Target, a DUF1659 domain-containing protein from Eubacteriales: MAVVSTPNASSIKVKFDHGTDLNGDRVIKTKTYSSIKSGATNDNVMSVVIALSDLQQHTLCGTNRLDNSSLSE

Starting binder, a nanobody: QVQLVESGGGVVQPGRSLRLSCAASGFTDSPLWMGWYRQAPGKQRELVASIIPIFNDINYADSVKGRFTISRDNSKNTMYLQMNSLKPEDTAVYYCATLTKSYRTGRFYFHWGQGTQVTVSS

Folding the sequences together gives this model.
């Protein structure tokens, strides 16, 4: 009777600003992490992302989390 | 109060292997990030390998891919760097590092070891 939702691994996309190229266009590079532990909270994720930006020379300009779930009966 | 102690460095001939260890003491929260850096004379420090536990992410510098392997033993709070097929350009001081967050203060703490010398020469 009831539909069951089963969470799968999550993904995080982290965007870094690499400045302007020779044509004057803004360069945004994205790093994707595809196997986020299912128990990771948004606070945990952002703590890691902020820490990673401190280890990089490029400015953090966006973070997206994609969650996936399987539905079944 | 976290202390990182590297070991396993030394002088070896090209093509040989070394295994570096990084023992952590002063137990704090689980690390958010763990890694190995190296610095050769006259060069900038570079990231060699890293682990992000909650992202299940292991990454290597292009110059060491296929030759070096980072790993950890959570039960012993120890991280390892297996370095195979060593080349003269791998000569450097190798540093382990971790990043932790204090849930009491909300602040991030980056911890470095003092380094271990690896020299590859014939």
């Amino acid at each position: 009777m009831a539909v069951v939702s089963t969470p799968n691994a999550s993904s995080i996309k982290v965007k870094f600003d690499h400045g302007t190229d020779l044509n004057g266009d803004r360069v945004i590079k994205t790093k994707t992490y595809s196997s986020i532990k299912s128990g990771a909270t948004n606070d945990n994720v952002m703590s890691v992302v902020i820490a990673l930006s401190d280890l990089q020379q490029h400015t953090l300009c966006g973070t997206n989390r994609l969650d996936n779930s399987s539905l079944s009966e | 109060q976290v202390q990182l102690v590297e070991s396993g460095g030394g002088v070896v001939q090209p093509g040989r292997s070394l295994r570096l260890s990084c023992a952590a003491s002063g137990f704090t929260d689980s690390p958010l990030w763990m890694g190995w850096y190296r610095q050769a004379p006259g060069k900038q420090r570079e990231l060699v390998a890293s682990i992000i536990p909650i992202f299940n992410d292991i990454n290597y510098a292009d110059s060491v891919k296929g030759r070096f392997t980072i790993s950890r033993d959570n039960s012993k709070n120890t991280m390892y760097l297996q370095m195979n097929s060593l080349k003269p350009e791998d000569t450097a001081v190798y540093y382990c590092a971790t990043l932790t967050k204090s849930y009491r203060t909300g602040r991030f703490y980056f911890h470095w070891g003092q380094g271990t010398q690896v020299t590859v020469s014939s």

The site centres on a target helix running from Asp43 to Leu55, flanked by strand residues Ile12 and Tyr33 and a loop carrying Ser35, Ile36, Lys37 and Ala40. The nanobody's CDR2 loop sits where these elements meet, while CDR1 and CDR3 lie against the helix. Numbering is sequential along each chain and follows no antibody scheme.

All structures and outcomes here come from computation, not from binding measurements. Each mutant is made from, and compared with, the best design so far, called the parent.

Q: What does Phe110Arg do in CDR3?

A: It is predicted to be neutral, and the parent stays. Phenylalanine rests against target Leu55, whereas arginine only grazes it, which suggests that this ring contributes little.

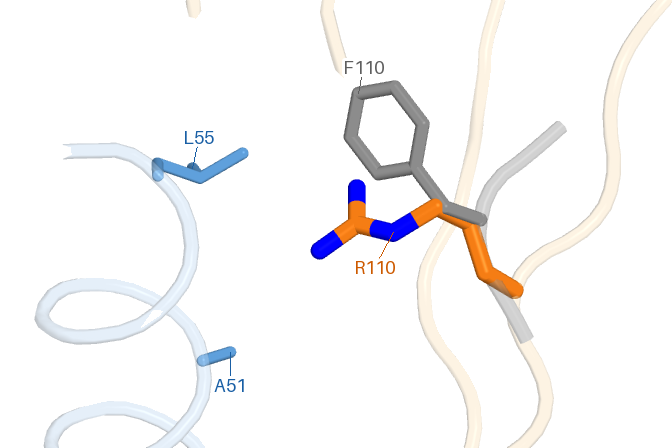
Phe110Arg beside target Ala51 and Leu55, with the old side chain gray, the new one orange and target residues blue. These views use one predicted model apiece and draw its polar contacts as dashes; the text counts only contacts that most of the models share.

Q: How does Pro53Gln fare in CDR2?

A: Predicted affinity decreases. Proline hardly reaches target Lys37, yet the mutant has no reliable bound position. Because proline restricts the backbone, its role may be to shape the loop.

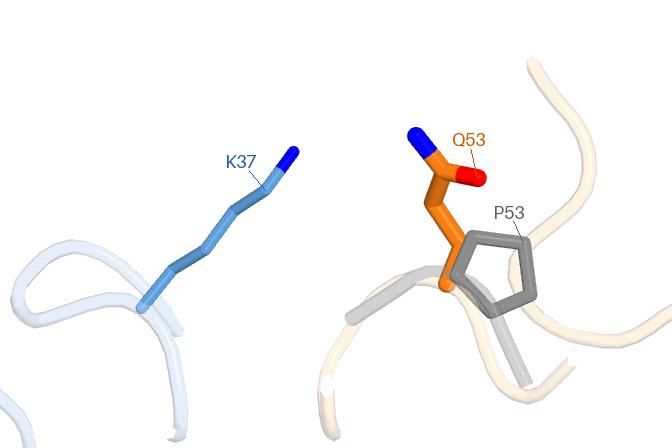
Pro53Gln near target Lys37.

Q: What about two larger rings in CDR2, Pro53Tyr + Phe55Trp?

A: The pair is predicted to be deleterious. The parent's Phe55 nestles among target Ile12, Tyr33, Ile36, Val45, Val48 and Val49, a largely hydrophobic pocket. The mutant cannot be placed with confidence, and either crowding or the loss of proline could be responsible.

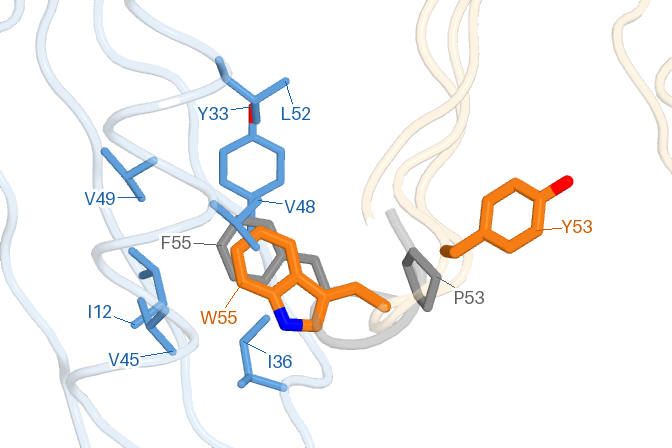
Pro53Tyr + Phe55Trp with target residues including Tyr33, Ile36 and Val48.

Q: And Phe55Tyr on its own?

A: This mutant is predicted to bind more weakly, and its placement is uncertain. Tyrosine adds only a hydroxyl, but burying that group in the nonpolar pocket without a hydrogen-bond partner would plausibly be costly.

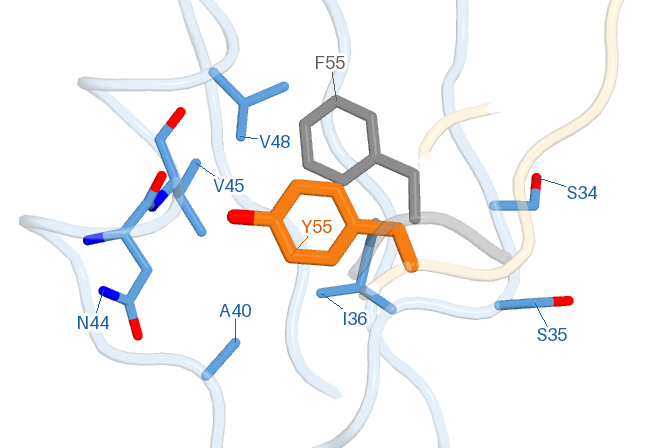
Phe55Tyr among target Ser35, Ile36, Val45 and Val48.

Q: What follows from Ile54Leu, next door in CDR2?

A: Predicted affinity increases, and this mutant becomes the parent. Both isomers touch target Ala40, Asn44, Val45 and Val48 and form a backbone-to-backbone hydrogen bond with target Lys37. The binder's Phe55 gains contact with target Leu52, so moving the branch point away from the backbone may let the loop settle more snugly.

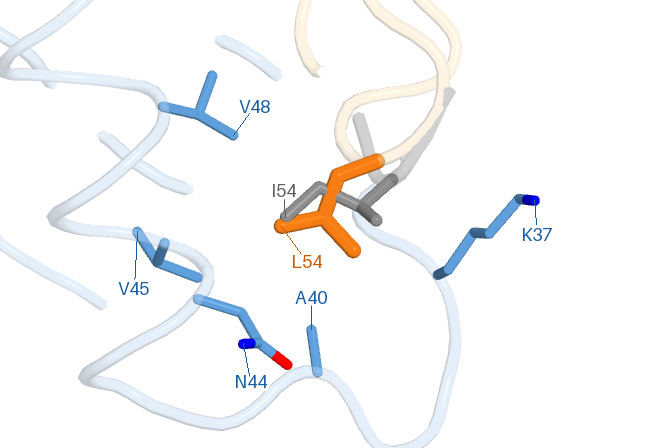
Ile54Leu with target Lys37, Ala40, Asn44, Val45 and Val48.

Q: What is the effect of Leu32Met + Asp57Asn, in CDR1 and CDR2?

A: Predicted affinity is essentially unchanged, so neither is kept. Methionine adds target Ala51 to leucine's contacts with Ser47 and Val48. Binder residue 57 leans on target Tyr33 with or without its charge, and the binder's Phe55 picks up target Ile12. Extra contacts need not improve a design.

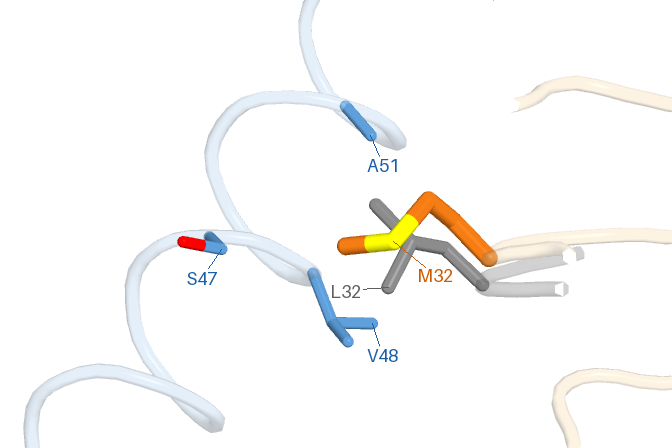
Leu32Met against target Ser47, Val48 and Ala51.

Q: How does a flexible side chain compare with a ring, in Phe55Met?

A: It is predicted to be strongly deleterious. In this parent the ring meets target Tyr33, Ile36, Val45, Val48, Val49 and Leu52; with methionine, no dependable arrangement emerges. Hydrophobicity alone seems insufficient for this pocket.

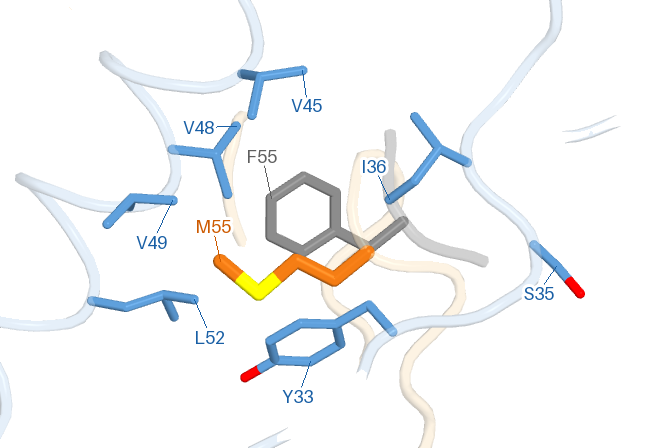
Phe55Met laid onto the parent's pose, near target Tyr33, Ile36, Val48 and Leu52.

Q: What does Phe55Trp do by itself?

A: Predicted affinity decreases sharply, and the binding geometry is unresolved. The binder's Pro53 is intact this time, so tryptophan alone is enough to do harm. Its double ring is probably too large for the space phenylalanine fills.

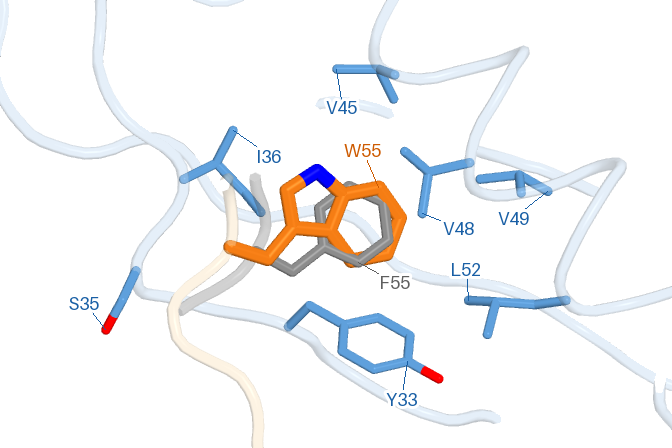
Phe55Trp amid target Tyr33, Ile36, Val45, Val48 and Leu52.

Q: What happens in CDR3 with Phe108Val + Phe110Arg?

A: The mutant is predicted to bind much more tightly and becomes the parent. Phe108 touches target Ser47, Ile50 and Ala51; valine keeps only Ala51. Arg110 brushes target Asp54 and Leu55, replacing firmer contact with Leu55. Elsewhere, the binder's Leu32 gains target Ala51, and its Leu54 loses the hydrogen bond to target Lys37.

These thinner contacts do not explain the gain. The earlier neutral result for Phe110Arg hints that less bulk at 108 matters, but that parent differs, and valine is not tested alone.

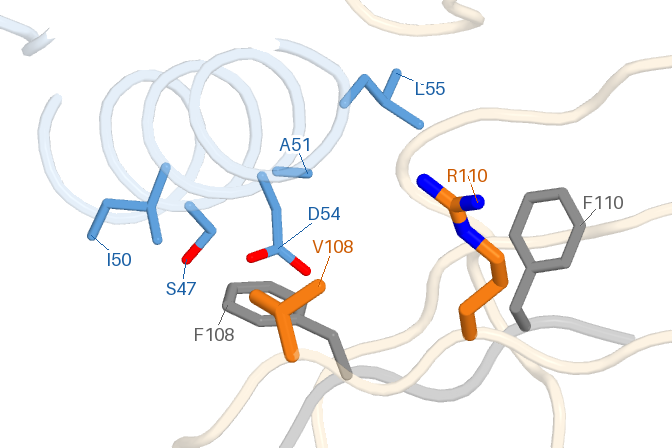
Phe108Val + Phe110Arg along target Ser47, Ile50, Ala51, Asp54 and Leu55.

Q: What if Leu54Ile now restores isoleucine to CDR2?

A: Predicted affinity decreases greatly. The backbone hydrogen bond to target Lys37 returns, but the side chain loses target Ala40 and Val45, retaining Asn44 and Val48. Leucine's fit between loop and helix appears to be worth more than that bond.

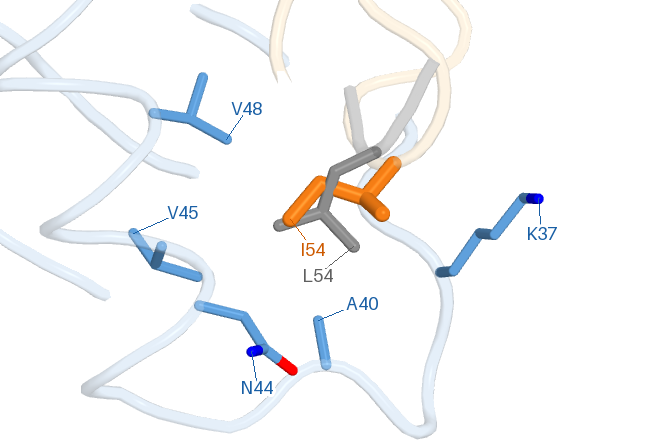
Leu54Ile beside target Lys37, Ala40, Asn44, Val45 and Val48.

Q: How does Trp33Tyr + Arg110Met, in CDR1 and CDR3, compare?

A: It is predicted to bind far more weakly. Either ring at binder position 33 contacts target Leu55, and methionine engages that residue more fully than arginine does. The binder's Leu54 regains its bond to target Lys37, while its Asn56 settles against target Ser35 and Lys37. The contacts leave this loss unexplained, and neither mutation can be singled out.

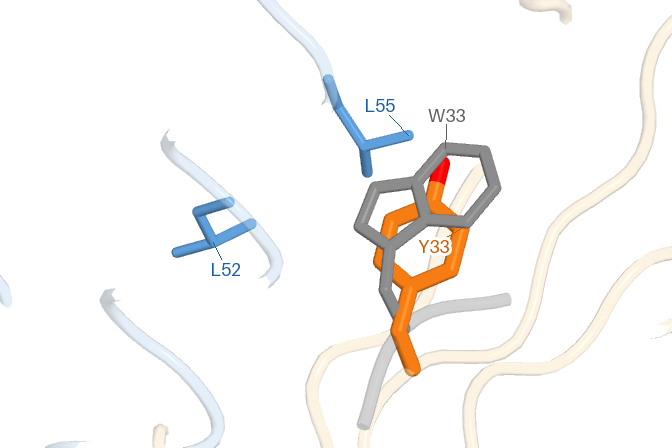
Trp33Tyr next to target Leu52 and Leu55.

Q: What does a small polar residue do in CDR2, with Leu54Thr?

A: The mutation is predicted to be deleterious. Threonine makes the backbone bond to target Lys37 but gives up leucine's contacts with target Ala40, Asn44, Val45 and Val48. It is probably too short and polar for this patch.

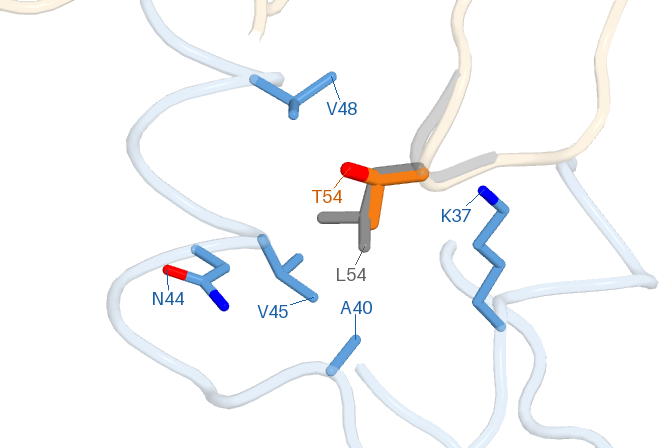
Leu54Thr facing target Lys37, Ala40, Asn44, Val45 and Val48.

Q: What comes of Ile52Val + Arg110Glu, in CDR2 and CDR3?

A: A large decrease in predicted affinity. The binder's Ile52 lies against target Tyr33 and Leu52, whereas the shorter valine only skims target Val48 and Leu52. Glutamate finds no lasting partner. Lost packing, repulsion from target Asp54, or both could account for the result.

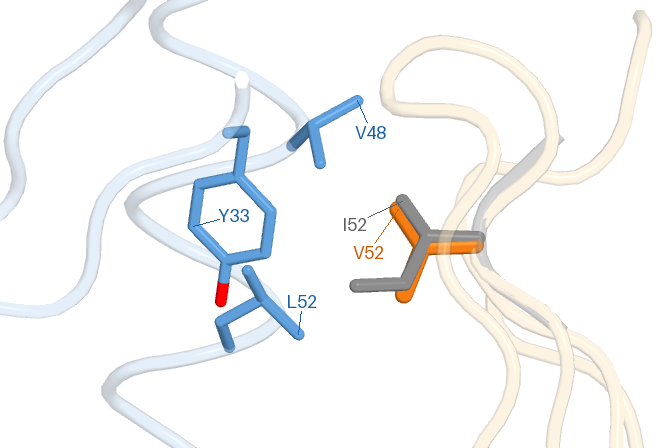
Ile52Val with target Tyr33, Val48 and Leu52.

Q: And Leu99Tyr, in CDR3?

A: It is predicted to be beneficial and is carried forward into the parent. Tyrosine preserves leucine's contacts with target Ala51 and Leu55 and also reaches target Asp54, forming a hydrogen bond. The binder's Val108 gains target Ser47 and Ile50, although its Leu32 loses target Ala51 and its Phe55 loses target Leu52. A ring with a polar tip seems well suited to a nonpolar surface edged by a carboxylate.

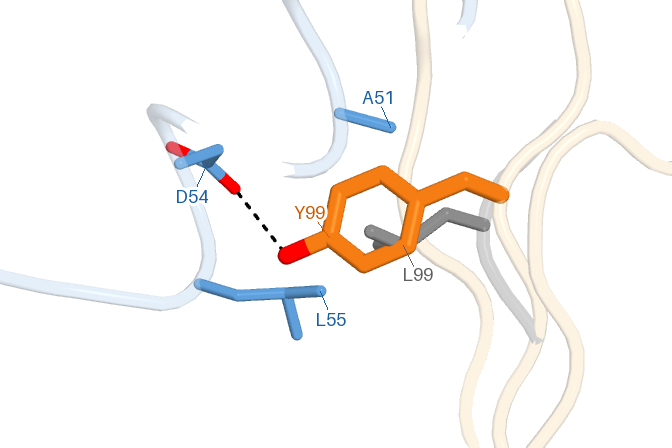
Leu99Tyr against target Ala51, Asp54 and Leu55.

Q: What if one ring gains a hydroxyl and another loses one, in Phe55Tyr + Tyr99Phe?

A: The mutant is predicted to bind much more weakly and has no trustworthy placement. Phenylalanine at 99 cannot make tyrosine's bond to target Asp54, while position 55 brings a polar group toward target Tyr33, Ile36, Val45 and Val48. Both may contribute, though only Phe55Tyr is also tested separately.

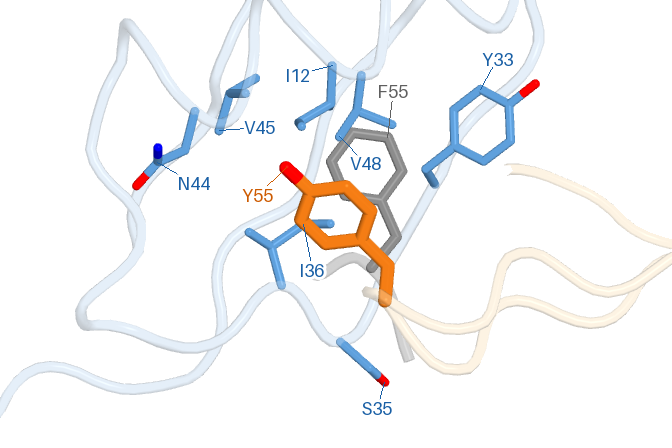
Phe55Tyr near target Ile12, Tyr33, Ile36, Val45 and Val48.

Q: How does the aliphatic replacement Phe55Leu perform?

A: Predicted affinity decreases. Leucine stays in the pocket, keeping target Tyr33, Ile36 and Val48 and exchanging Val45 for Ile12. It presumably fills the space less completely than a flat ring.

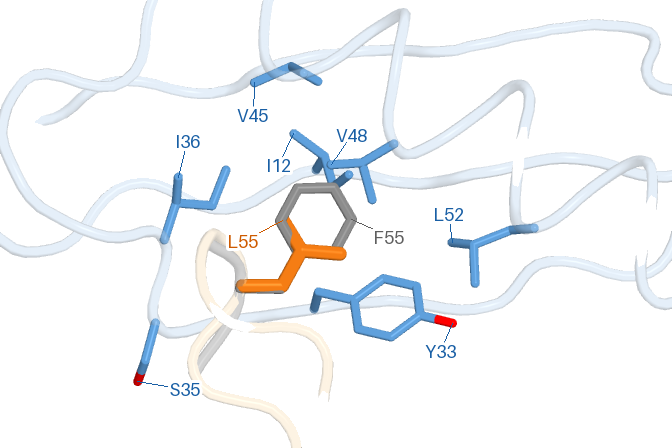
Phe55Leu among target Ile12, Tyr33, Ile36, Val45 and Val48.

Q: What about Leu32Val + Phe55Tyr, across CDR1 and CDR2?

A: Together they are predicted to be highly deleterious, leaving the complex too uncertain to read contacts from. Valine may fall short of target Ser47 and Val48, which leucine reaches, but its effect cannot be separated from that of the hydroxyl at 55.

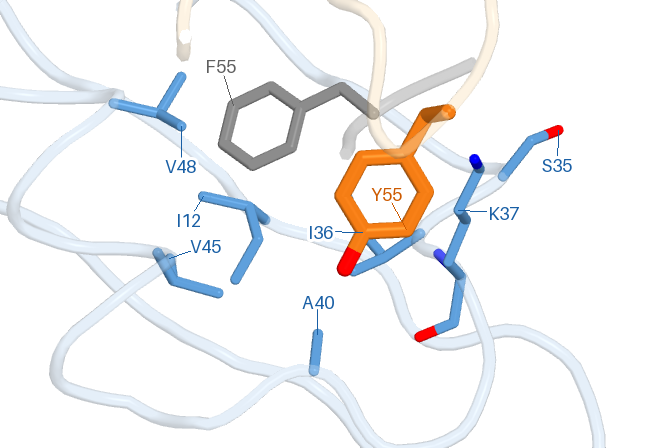
Phe55Tyr superimposed on the parent's pose, with target Ile12, Ile36, Val45 and Val48.

Q: What does Val108Trp do in CDR3?

A: Predicted affinity decreases steeply. Valine sits against target Ser47, Ile50 and Ala51, while the tryptophan mutant finds no convincing fit. There is probably little room for a large ring so close to the helix.

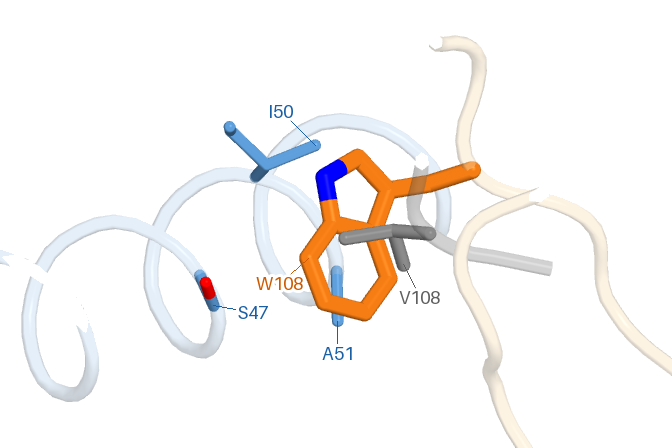
Val108Trp overlaid on the parent's pose, beside target Ser47, Ile50 and Ala51.

Q: How does Leu32His fare in CDR1?

A: This mutant is predicted to bind far more weakly. Histidine retains target Ser47 and Val48 and adds Asn44, but the binder's Lys101 loses its hydrogen bond to target Ser47. The polar ring may disturb that bond and cover Val48 less favorably than leucine.

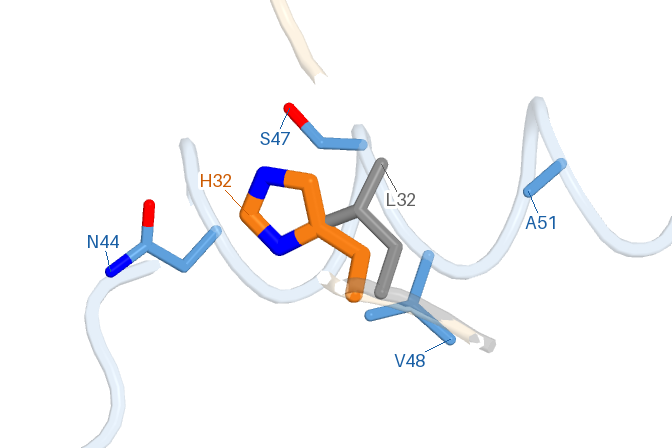
Leu32His with target Asn44, Ser47, Val48 and Ala51.

The best design overall carries Ile54Leu + Leu99Tyr + Phe108Val + Phe110Arg. It has a confidently modelled interface and is predicted to bind much more tightly than the starting nanobody.

Its sequence: QVQLVESGGGVVQPGRSLRLSCAASGFTDSPLWMGWYRQAPGKQRELVASIIPLFNDINYADSVKGRFTISRDNSKNTMYLQMNSLKPEDTAVYYCATYTKSYRTGRVYRHWGQGTQVTVSS

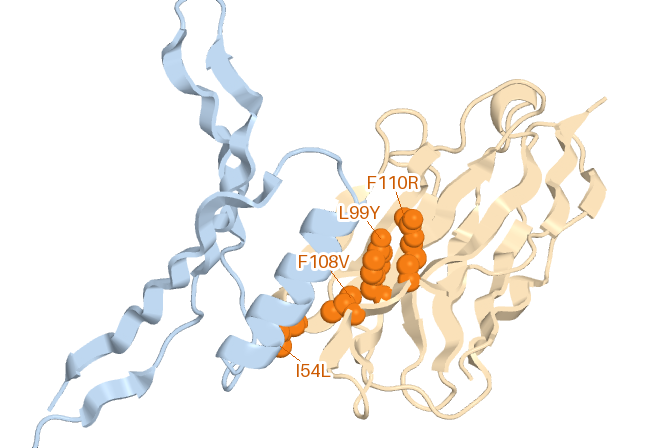
The whole final complex, with the target pale blue, the binder pale orange and side chains that differ from the start as orange spheres.

Against this target, the predictions favor a closely fitted hydrophobic CDR2. Binder position 55 wants phenylalanine, in the pocket formed by target Tyr33, Ile36, Val45 and Val48. Position 54 wants leucine, whose reach to target Ala40 and Val45 seems to outweigh a backbone hydrogen bond. Pro53 is worth keeping, and probably Ile52 too.

Along the helix, they favor tyrosine at binder position 99 to pair with target Asp54, and leucine at 32, with the binder's Lys101 bonded to target Ser47. A compact valine is favored at 108, at least alongside Arg110, which itself makes little contact. The binder's Trp33 remains against target Leu55.

The changes to avoid are tyrosine, tryptophan, methionine or leucine at 55, beta-branched residues at 54, tryptophan at 108 and histidine at 32. Matching each side chain's shape and polarity to its site appears to do more for predicted affinity than simply adding contacts.